# Designing a nanobody against a Vibrio BON domain-containing protein

The target is a BON domain-containing protein from Vibrio, possibly a single domain of the full protein. The binding site covers several β-strands and nearby loops, and mixes hydrophobic, polar and charged side chains.

Target sequence: MSEQSFLCTYSVKTRDKSTYEEERQAQANADNIRRDIRNVDGWETIDGIETTITGSLYLSGTITQKRAVAKDTIKSKMREIVDEYDAYCDVDIECAFMVDGLGEIITFSI

Starting nanobody (VHH): QVQLVESGGGLVQAGGSLRLSCAASGSISNALVLGWYRQAPGKQRELVAAIFNNILTKYADSVKGRFTLSRDNAKNTVYLQMNSLKPEDTAVYYCNVVKPGEYWGQGTQVTVSS

Residues are numbered sequentially along each chain, not by an antibody scheme. Every statement about binding comes from a prediction of the interface, so structures and outcomes alike are computed rather than measured.

In the binder's CDR1, Leu32 rests on target Thr9, Tyr10 and Glu94, and Val33 on target Ile105. In CDR2, Phe52 covers target Leu7, Met98 and Ile105, while binder Asn53, Ile55 and Leu56 gather around target Ile49. In CDR3, Val98 and Glu102 meet target Thr107. Framework residues Tyr37, Arg45 and Leu47 also reach the target. Each design is made from, and compared with, the best so far, called the baseline.

## I55V

Introduced into the binder, I55V gives a predicted affinity that is essentially conserved. Valine is one carbon smaller than isoleucine but still lies against target Ile49, so the extra carbon seems dispensable. The baseline keeps Ile55.

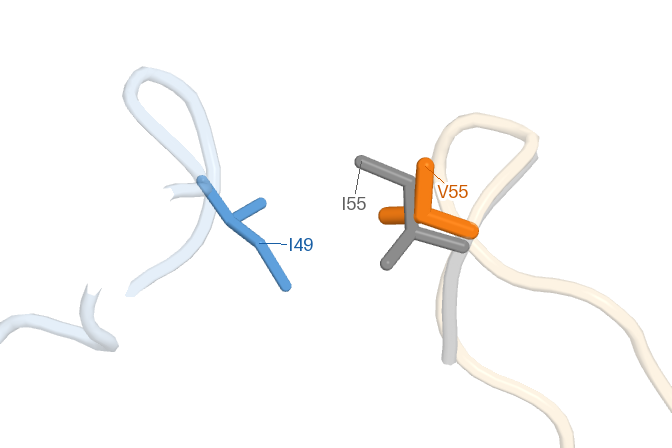
I55V beside target Ile49, with the old side chain gray, the new one orange and the target's residues blue. Throughout, dashed lines are the polar contacts of just the one model drawn; some don't hold up in repeat predictions, and the text doesn't count them.

## E102N

Given E102N, the model expects diminished binding. Binder Glu102 hydrogen-bonds to target Thr107, and the shorter, uncharged asparagine may be unable to reproduce that bond. The design cannot be placed reliably on the target, so this remains an inference.

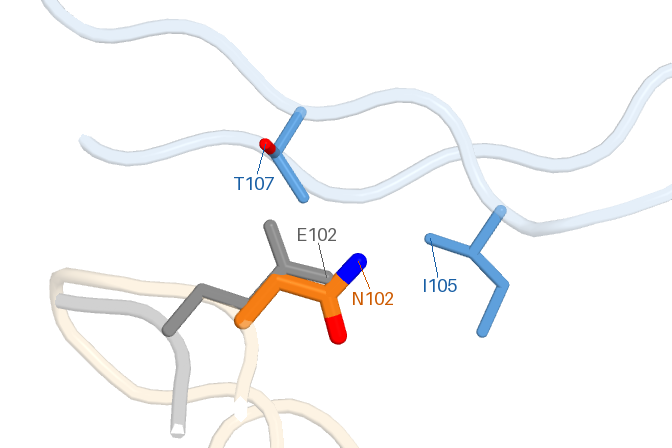
E102N with target Ile105 and Thr107.

## E102F

Should the binder carry E102F, its affinity is predicted to fall sharply. The pose is uncertain, but a phenyl ring cannot replace the hydrogen bond to target Thr107, and its bulk may be hard to accommodate. Glu102 stays in the baseline.

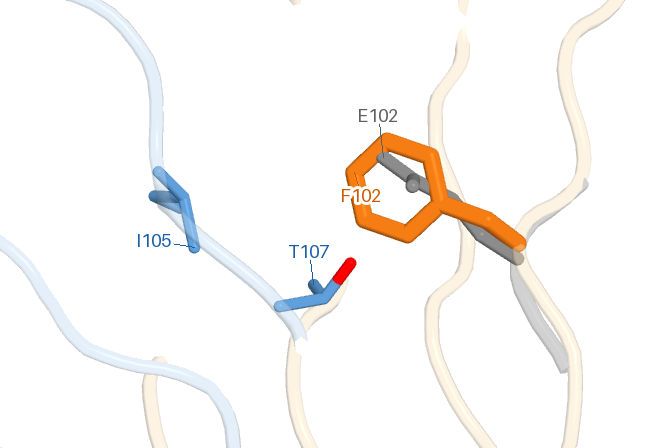
E102F laid onto the baseline pose, with target Ile105 and Thr107.

## V33L/N53D/L56I

Introduced together, V33L/N53D/L56I give a modelled affinity that is severely compromised. In the baseline, Val33 touches target Ile105, binder Asn53 hydrogen-bonds to target Thr51 and Thr52, and binder Leu56 touches target Ile49. Aspartate removes a hydrogen-bond donor and adds a charge, while the other mutations reshape hydrophobic side chains. With no dependable pose and three changes at once, none can be singled out.

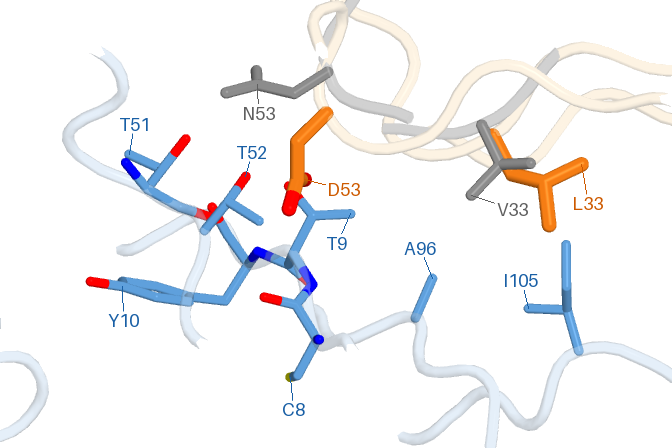
N53D and V33L laid onto the baseline pose, with target residues including Thr51, Thr52 and Ile105.

## L56Y

Given L56Y, binding is expected to be greatly diminished. Binder Leu56 makes a hydrophobic contact with target Ile49, and the larger, polar-tipped tyrosine may not fit the same space. Its own contacts cannot be assigned with confidence.

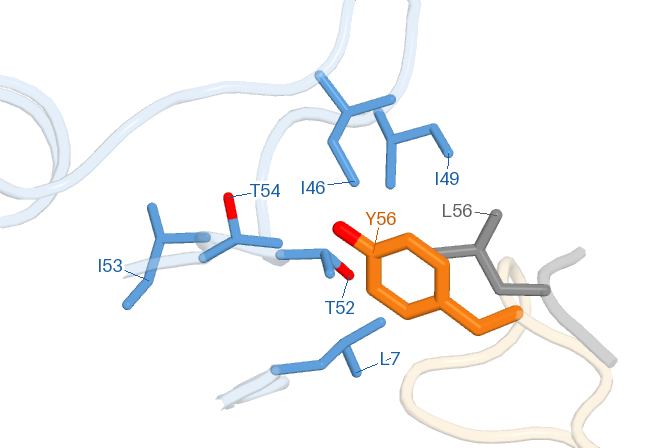
L56Y laid onto the baseline pose, near target Leu7, Ile46 and Ile49.

## L56G

Should the binder carry L56G, its computed affinity drops steeply. No clear pose emerges, but glycine has no side chain to offer target Ile49 and makes the backbone more flexible. Together with the tyrosine result, this suggests that position 56 suits a medium-sized hydrophobic residue.

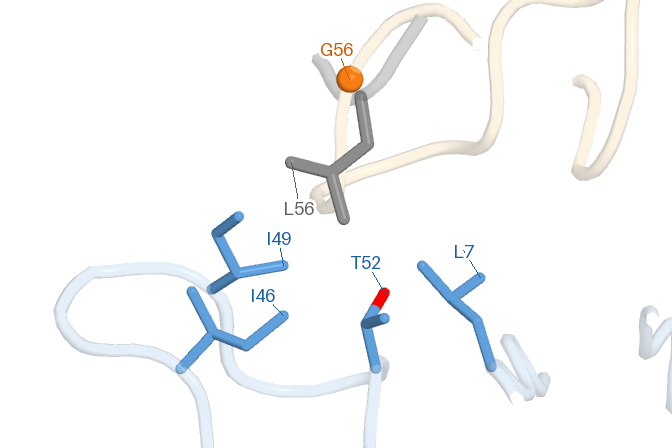
L56G laid onto the baseline pose, with target Leu7, Ile46, Ile49 and Thr52.

## L32A

Introduced into CDR1, L32A leaves predicted affinity badly compromised. Binder Leu32 spans target Thr9, Tyr10 and Glu94. Alanine's methyl group is probably too short to cover this strand surface, although the design's placement is unresolved.

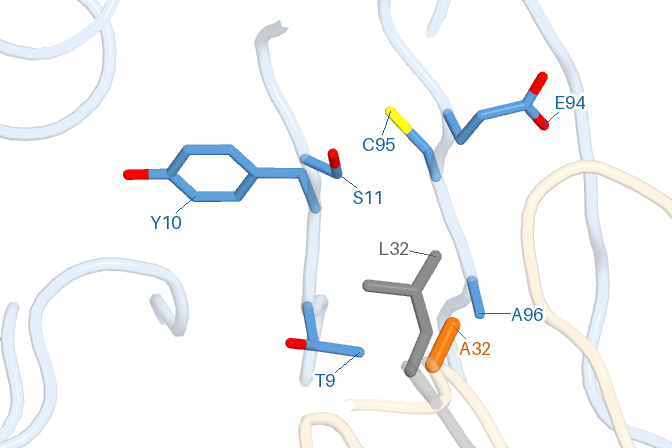
L32A laid onto the baseline pose, near target Thr9, Tyr10 and Glu94.

## V33F

Given V33F, the model expects weaker binding. The compact binder Val33 sits against target Ile105, where an aromatic ring may cause crowding, though there is no trustworthy pose to confirm it. The starting nanobody is still the baseline.

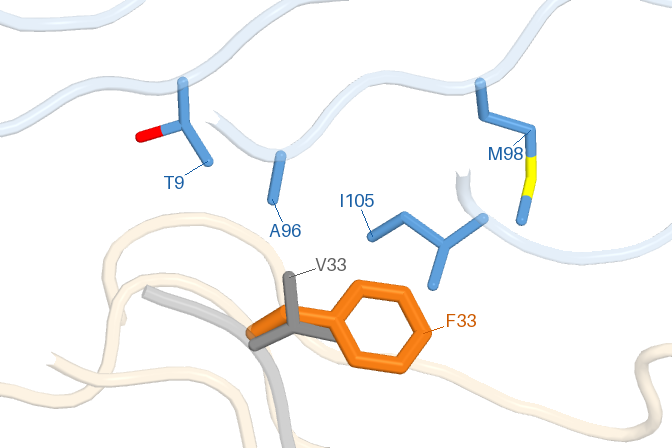
V33F with target Thr9, Ala96, Met98 and Ile105.

## P100E

Should the binder carry P100E, its affinity is predicted to rise. Binder Pro100 only grazes target Lys13 and Glu94, whereas glutamate forms a salt bridge with Lys13 and a backbone hydrogen bond to Glu94. Binder Gly101 also gains a backbone hydrogen bond to Glu94, and binder Phe52 reaches target Thr9.

The mutation plausibly does two jobs: it pairs opposite charges, and it supplies the backbone NH that proline lacks. P100E enters the baseline.

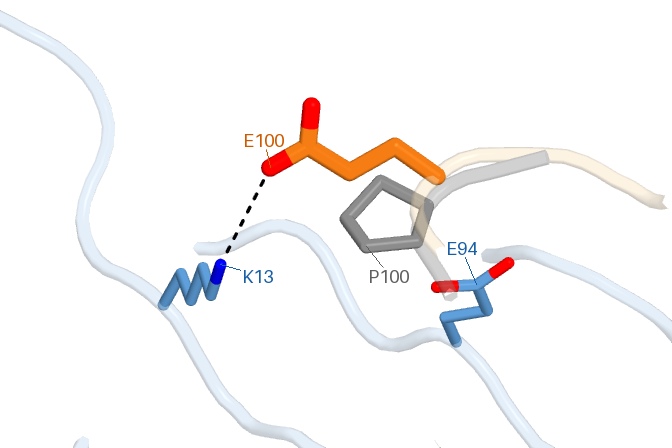
P100E with target Lys13 and Glu94.

## E100L

Introduced into this new baseline, E100L compromises the modelled affinity. Leucine keeps the backbone hydrogen bond to target Glu94 but loses the salt bridge with target Lys13. Binder Arg45 also loses its packing against target Glu104. The comparison suggests that glutamate's charge matters beyond the removal of proline, and Glu100 is retained.

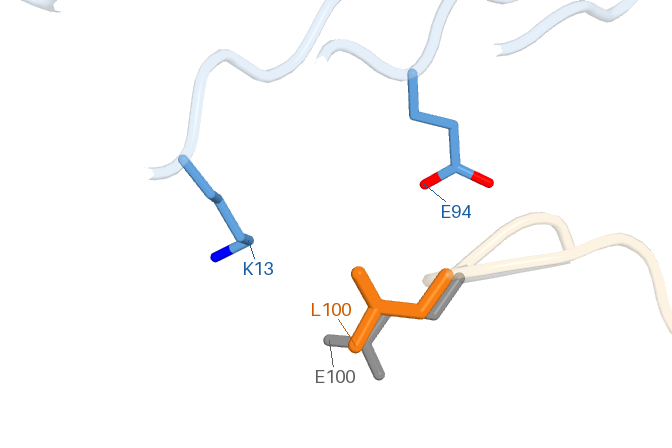
E100L with target Lys13 and Glu94.

## V98I

Given V98I, the model expects improved binding. Binder Val98 contacts target Thr107, and isoleucine keeps that contact while extending to target Ala96. The added carbon probably fills space over the small alanine while preserving valine's β-branched shape. V98I joins P100E in the baseline.

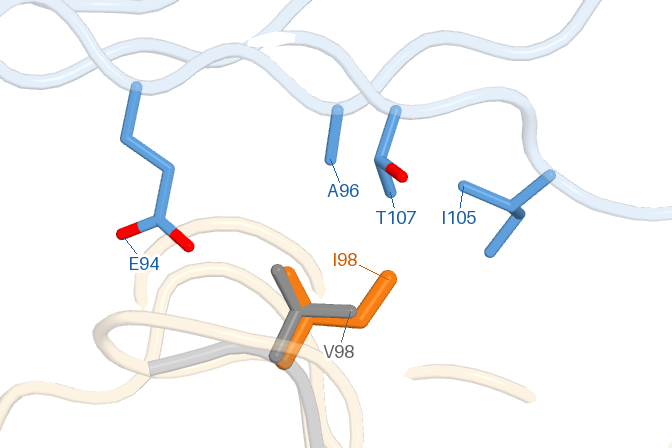
V98I with target Glu94, Ala96, Ile105 and Thr107.

## K99M

Should the binder carry K99M, its predicted affinity holds about steady. Lysine and methionine both merely brush target Glu94, which suggests a peripheral position. Elsewhere, binder Leu56 regains contact with target Ile49, while binder Gly101 loses its hydrogen bond to Glu94. The mutation is not carried forward.

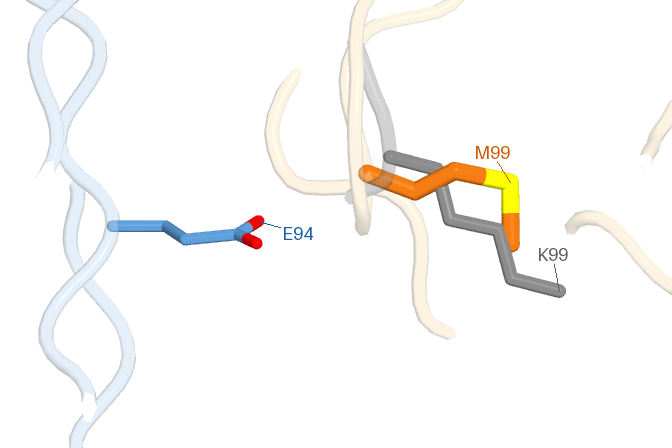
K99M with target Glu94.

## E100P

Introduced as a reversion, E100P lowers the computed affinity. The salt bridge with target Lys13 disappears, as do the backbone hydrogen bonds from binder positions 100 and 101 to target Glu94. Binder Leu32 also loses contact with target Cys95. Glu100 thus appears to remain useful alongside Ile98, and it stays.

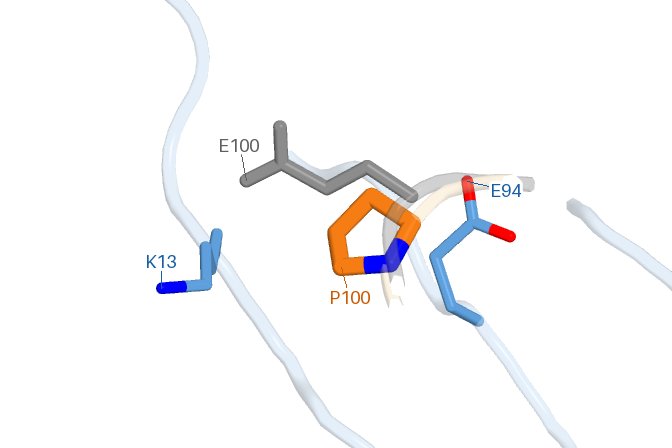
E100P with target Lys13 and Glu94.

## N54G/L56I/E102Q

Given N54G/L56I/E102Q, binding is expected to improve. In the current baseline, Leu56 leans on target Leu7, whereas isoleucine covers target Leu7, Ile46 and Ile49. Binder position 54 makes no lasting contact before or after, and position 102 only skims target Thr107 as either residue. Binder Leu47 gains contact with target Ile105, and binder Lys58 with target Leu7 and Met98.

Broader hydrophobic packing is a plausible explanation, but no design isolates any of these mutations, and L56I also appears in the unfavorable V33L/N53D/L56I combination. All three enter the baseline together.

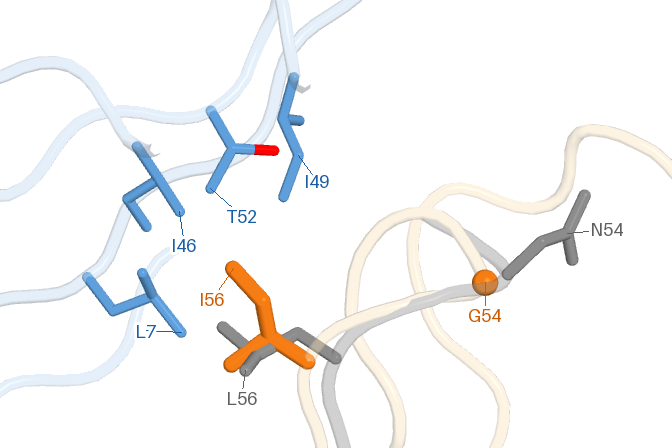
L56I and N54G with target Leu7, Ile46, Ile49 and Thr52.

## I98L

Should the binder carry I98L, its affinity is predicted to fall a long way. Leucine still reaches target Ala96 but loses Thr107. Binder Leu32 also parts from Ala96, and binder Lys58 from target Leu7. Valine and isoleucine both branch at the β-carbon and both contact Thr107, so shape seems to matter here as well as size. Ile98 stays.

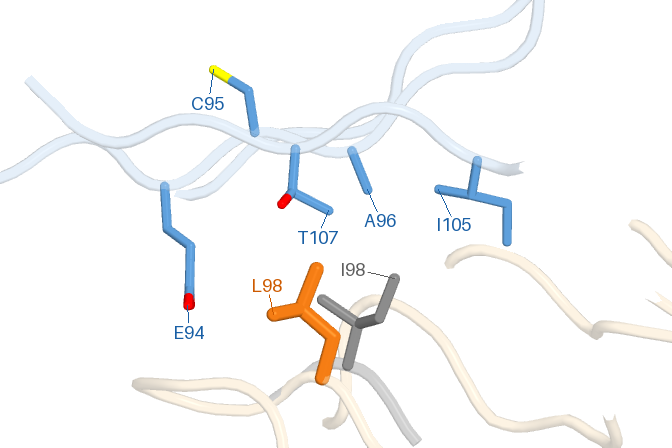
I98L near target Ala96, Ile105 and Thr107.

## L32N

Introduced into the binder, L32N gives a modelled affinity that is heavily compromised. Binder Leu32 now lies across target Thr9, Tyr10, Glu94, Cys95 and Ala96. Asparagine is similar in size, but its amide is probably costly to bury there. The new pose is too uncertain to interpret.

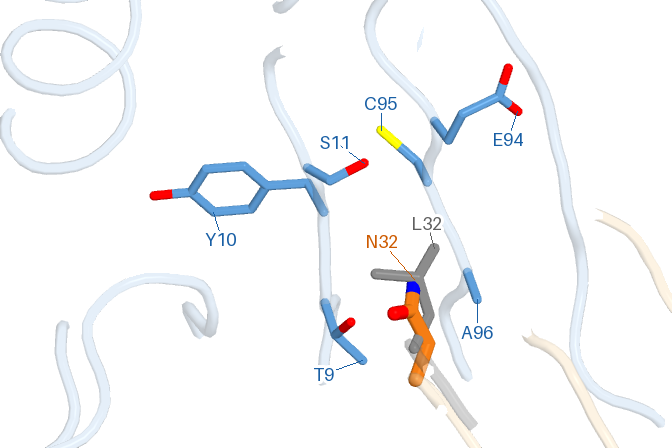
L32N near target Thr9, Tyr10, Glu94, Cys95 and Ala96.

## K99N

Given K99N, the model expects binding that is largely unaltered. Asparagine, like lysine and methionine, makes only glancing contact with target Glu94, again suggesting that this side chain contributes little. The baseline keeps Lys99.

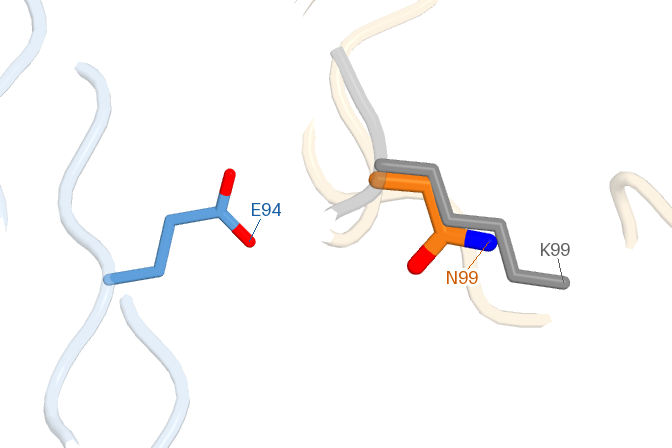
K99N with target Glu94.

## I55R

Should the binder carry I55R, its computed affinity stays roughly level. Arginine preserves the contact with target Ile49 and adds a hydrogen bond to the backbone of target Gly48, while binder Lys58 loses contact with target Leu7. The gain and loss may offset each other, and the baseline keeps Ile55.

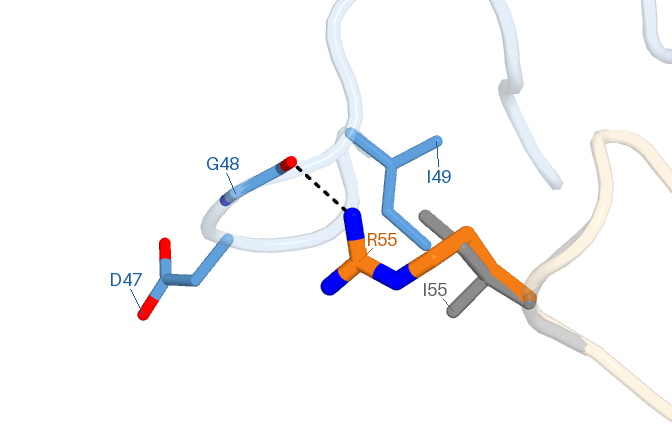
I55R with target Asp47, Gly48 and Ile49.

## L32P

Introduced into CDR1, L32P greatly reduces predicted affinity. Leucine's broad packing shrinks to a faint touch on target Thr9. Binder Asn53 exchanges its hydrogen bond to target Thr51 for one to Thr9, and binder Leu47 and Lys58 lose target Ile105 and Leu7, respectively. Proline's short ring probably cannot fill leucine's place and may distort the loop. Leu32 is retained.

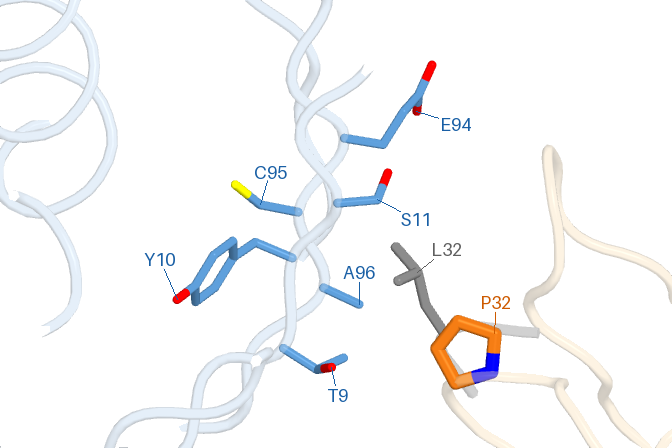
L32P near target Thr9, Tyr10, Glu94, Cys95 and Ala96.

## The resulting nanobody

The best design carries N54G/L56I/V98I/P100E/E102Q and is predicted to bind far better than the starting nanobody, with a confidently modelled interface.

Final sequence: QVQLVESGGGLVQAGGSLRLSCAASGSISNALVLGWYRQAPGKQRELVAAIFNGIITKYADSVKGRFTLSRDNAKNTVYLQMNSLKPEDTAVYYCNVIKEGQYWGQGTQVTVSS

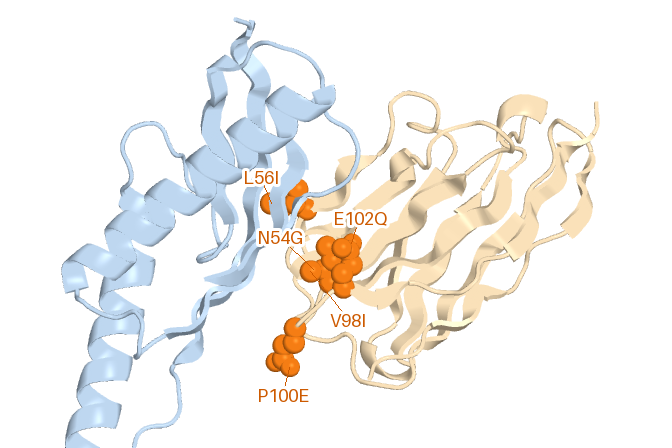
The whole final complex, with the target pale blue, the binder pale orange and the side chains that differ from the start as orange spheres.

## What this target wants from a binder

The predictions favor closely fitted aliphatic side chains. These are leucine at binder position 32 across the target's strands, isoleucine at binder position 98 over target Ala96 and Thr107, and a medium-sized hydrophobic residue at binder position 56 against target Leu7, Ile46 and Ile49. They also favor glutamate at binder position 100, paired with target Lys13, with the CDR3 backbone hydrogen-bonded to target Glu94.

The best design preserves the packing of binder Val33, Leu47 and Phe52 around target Met98 and Ile105, the hydrogen bonds of binder Asn53 to target Thr51 and Thr52, and the contacts of binder Tyr37 and Arg45 with the target's Glu104 loop. Of these binder residues, only Val33 is tested alone.

Binder positions 55 and 99 tolerate the substitutions tried. The predictions argue against alanine, asparagine or proline at 32, phenylalanine at 33, glycine or tyrosine at 56, leucine at 98, and leucine or proline at 100. At 102 they disfavor asparagine and phenylalanine, while glutamine is supported only as part of a combination.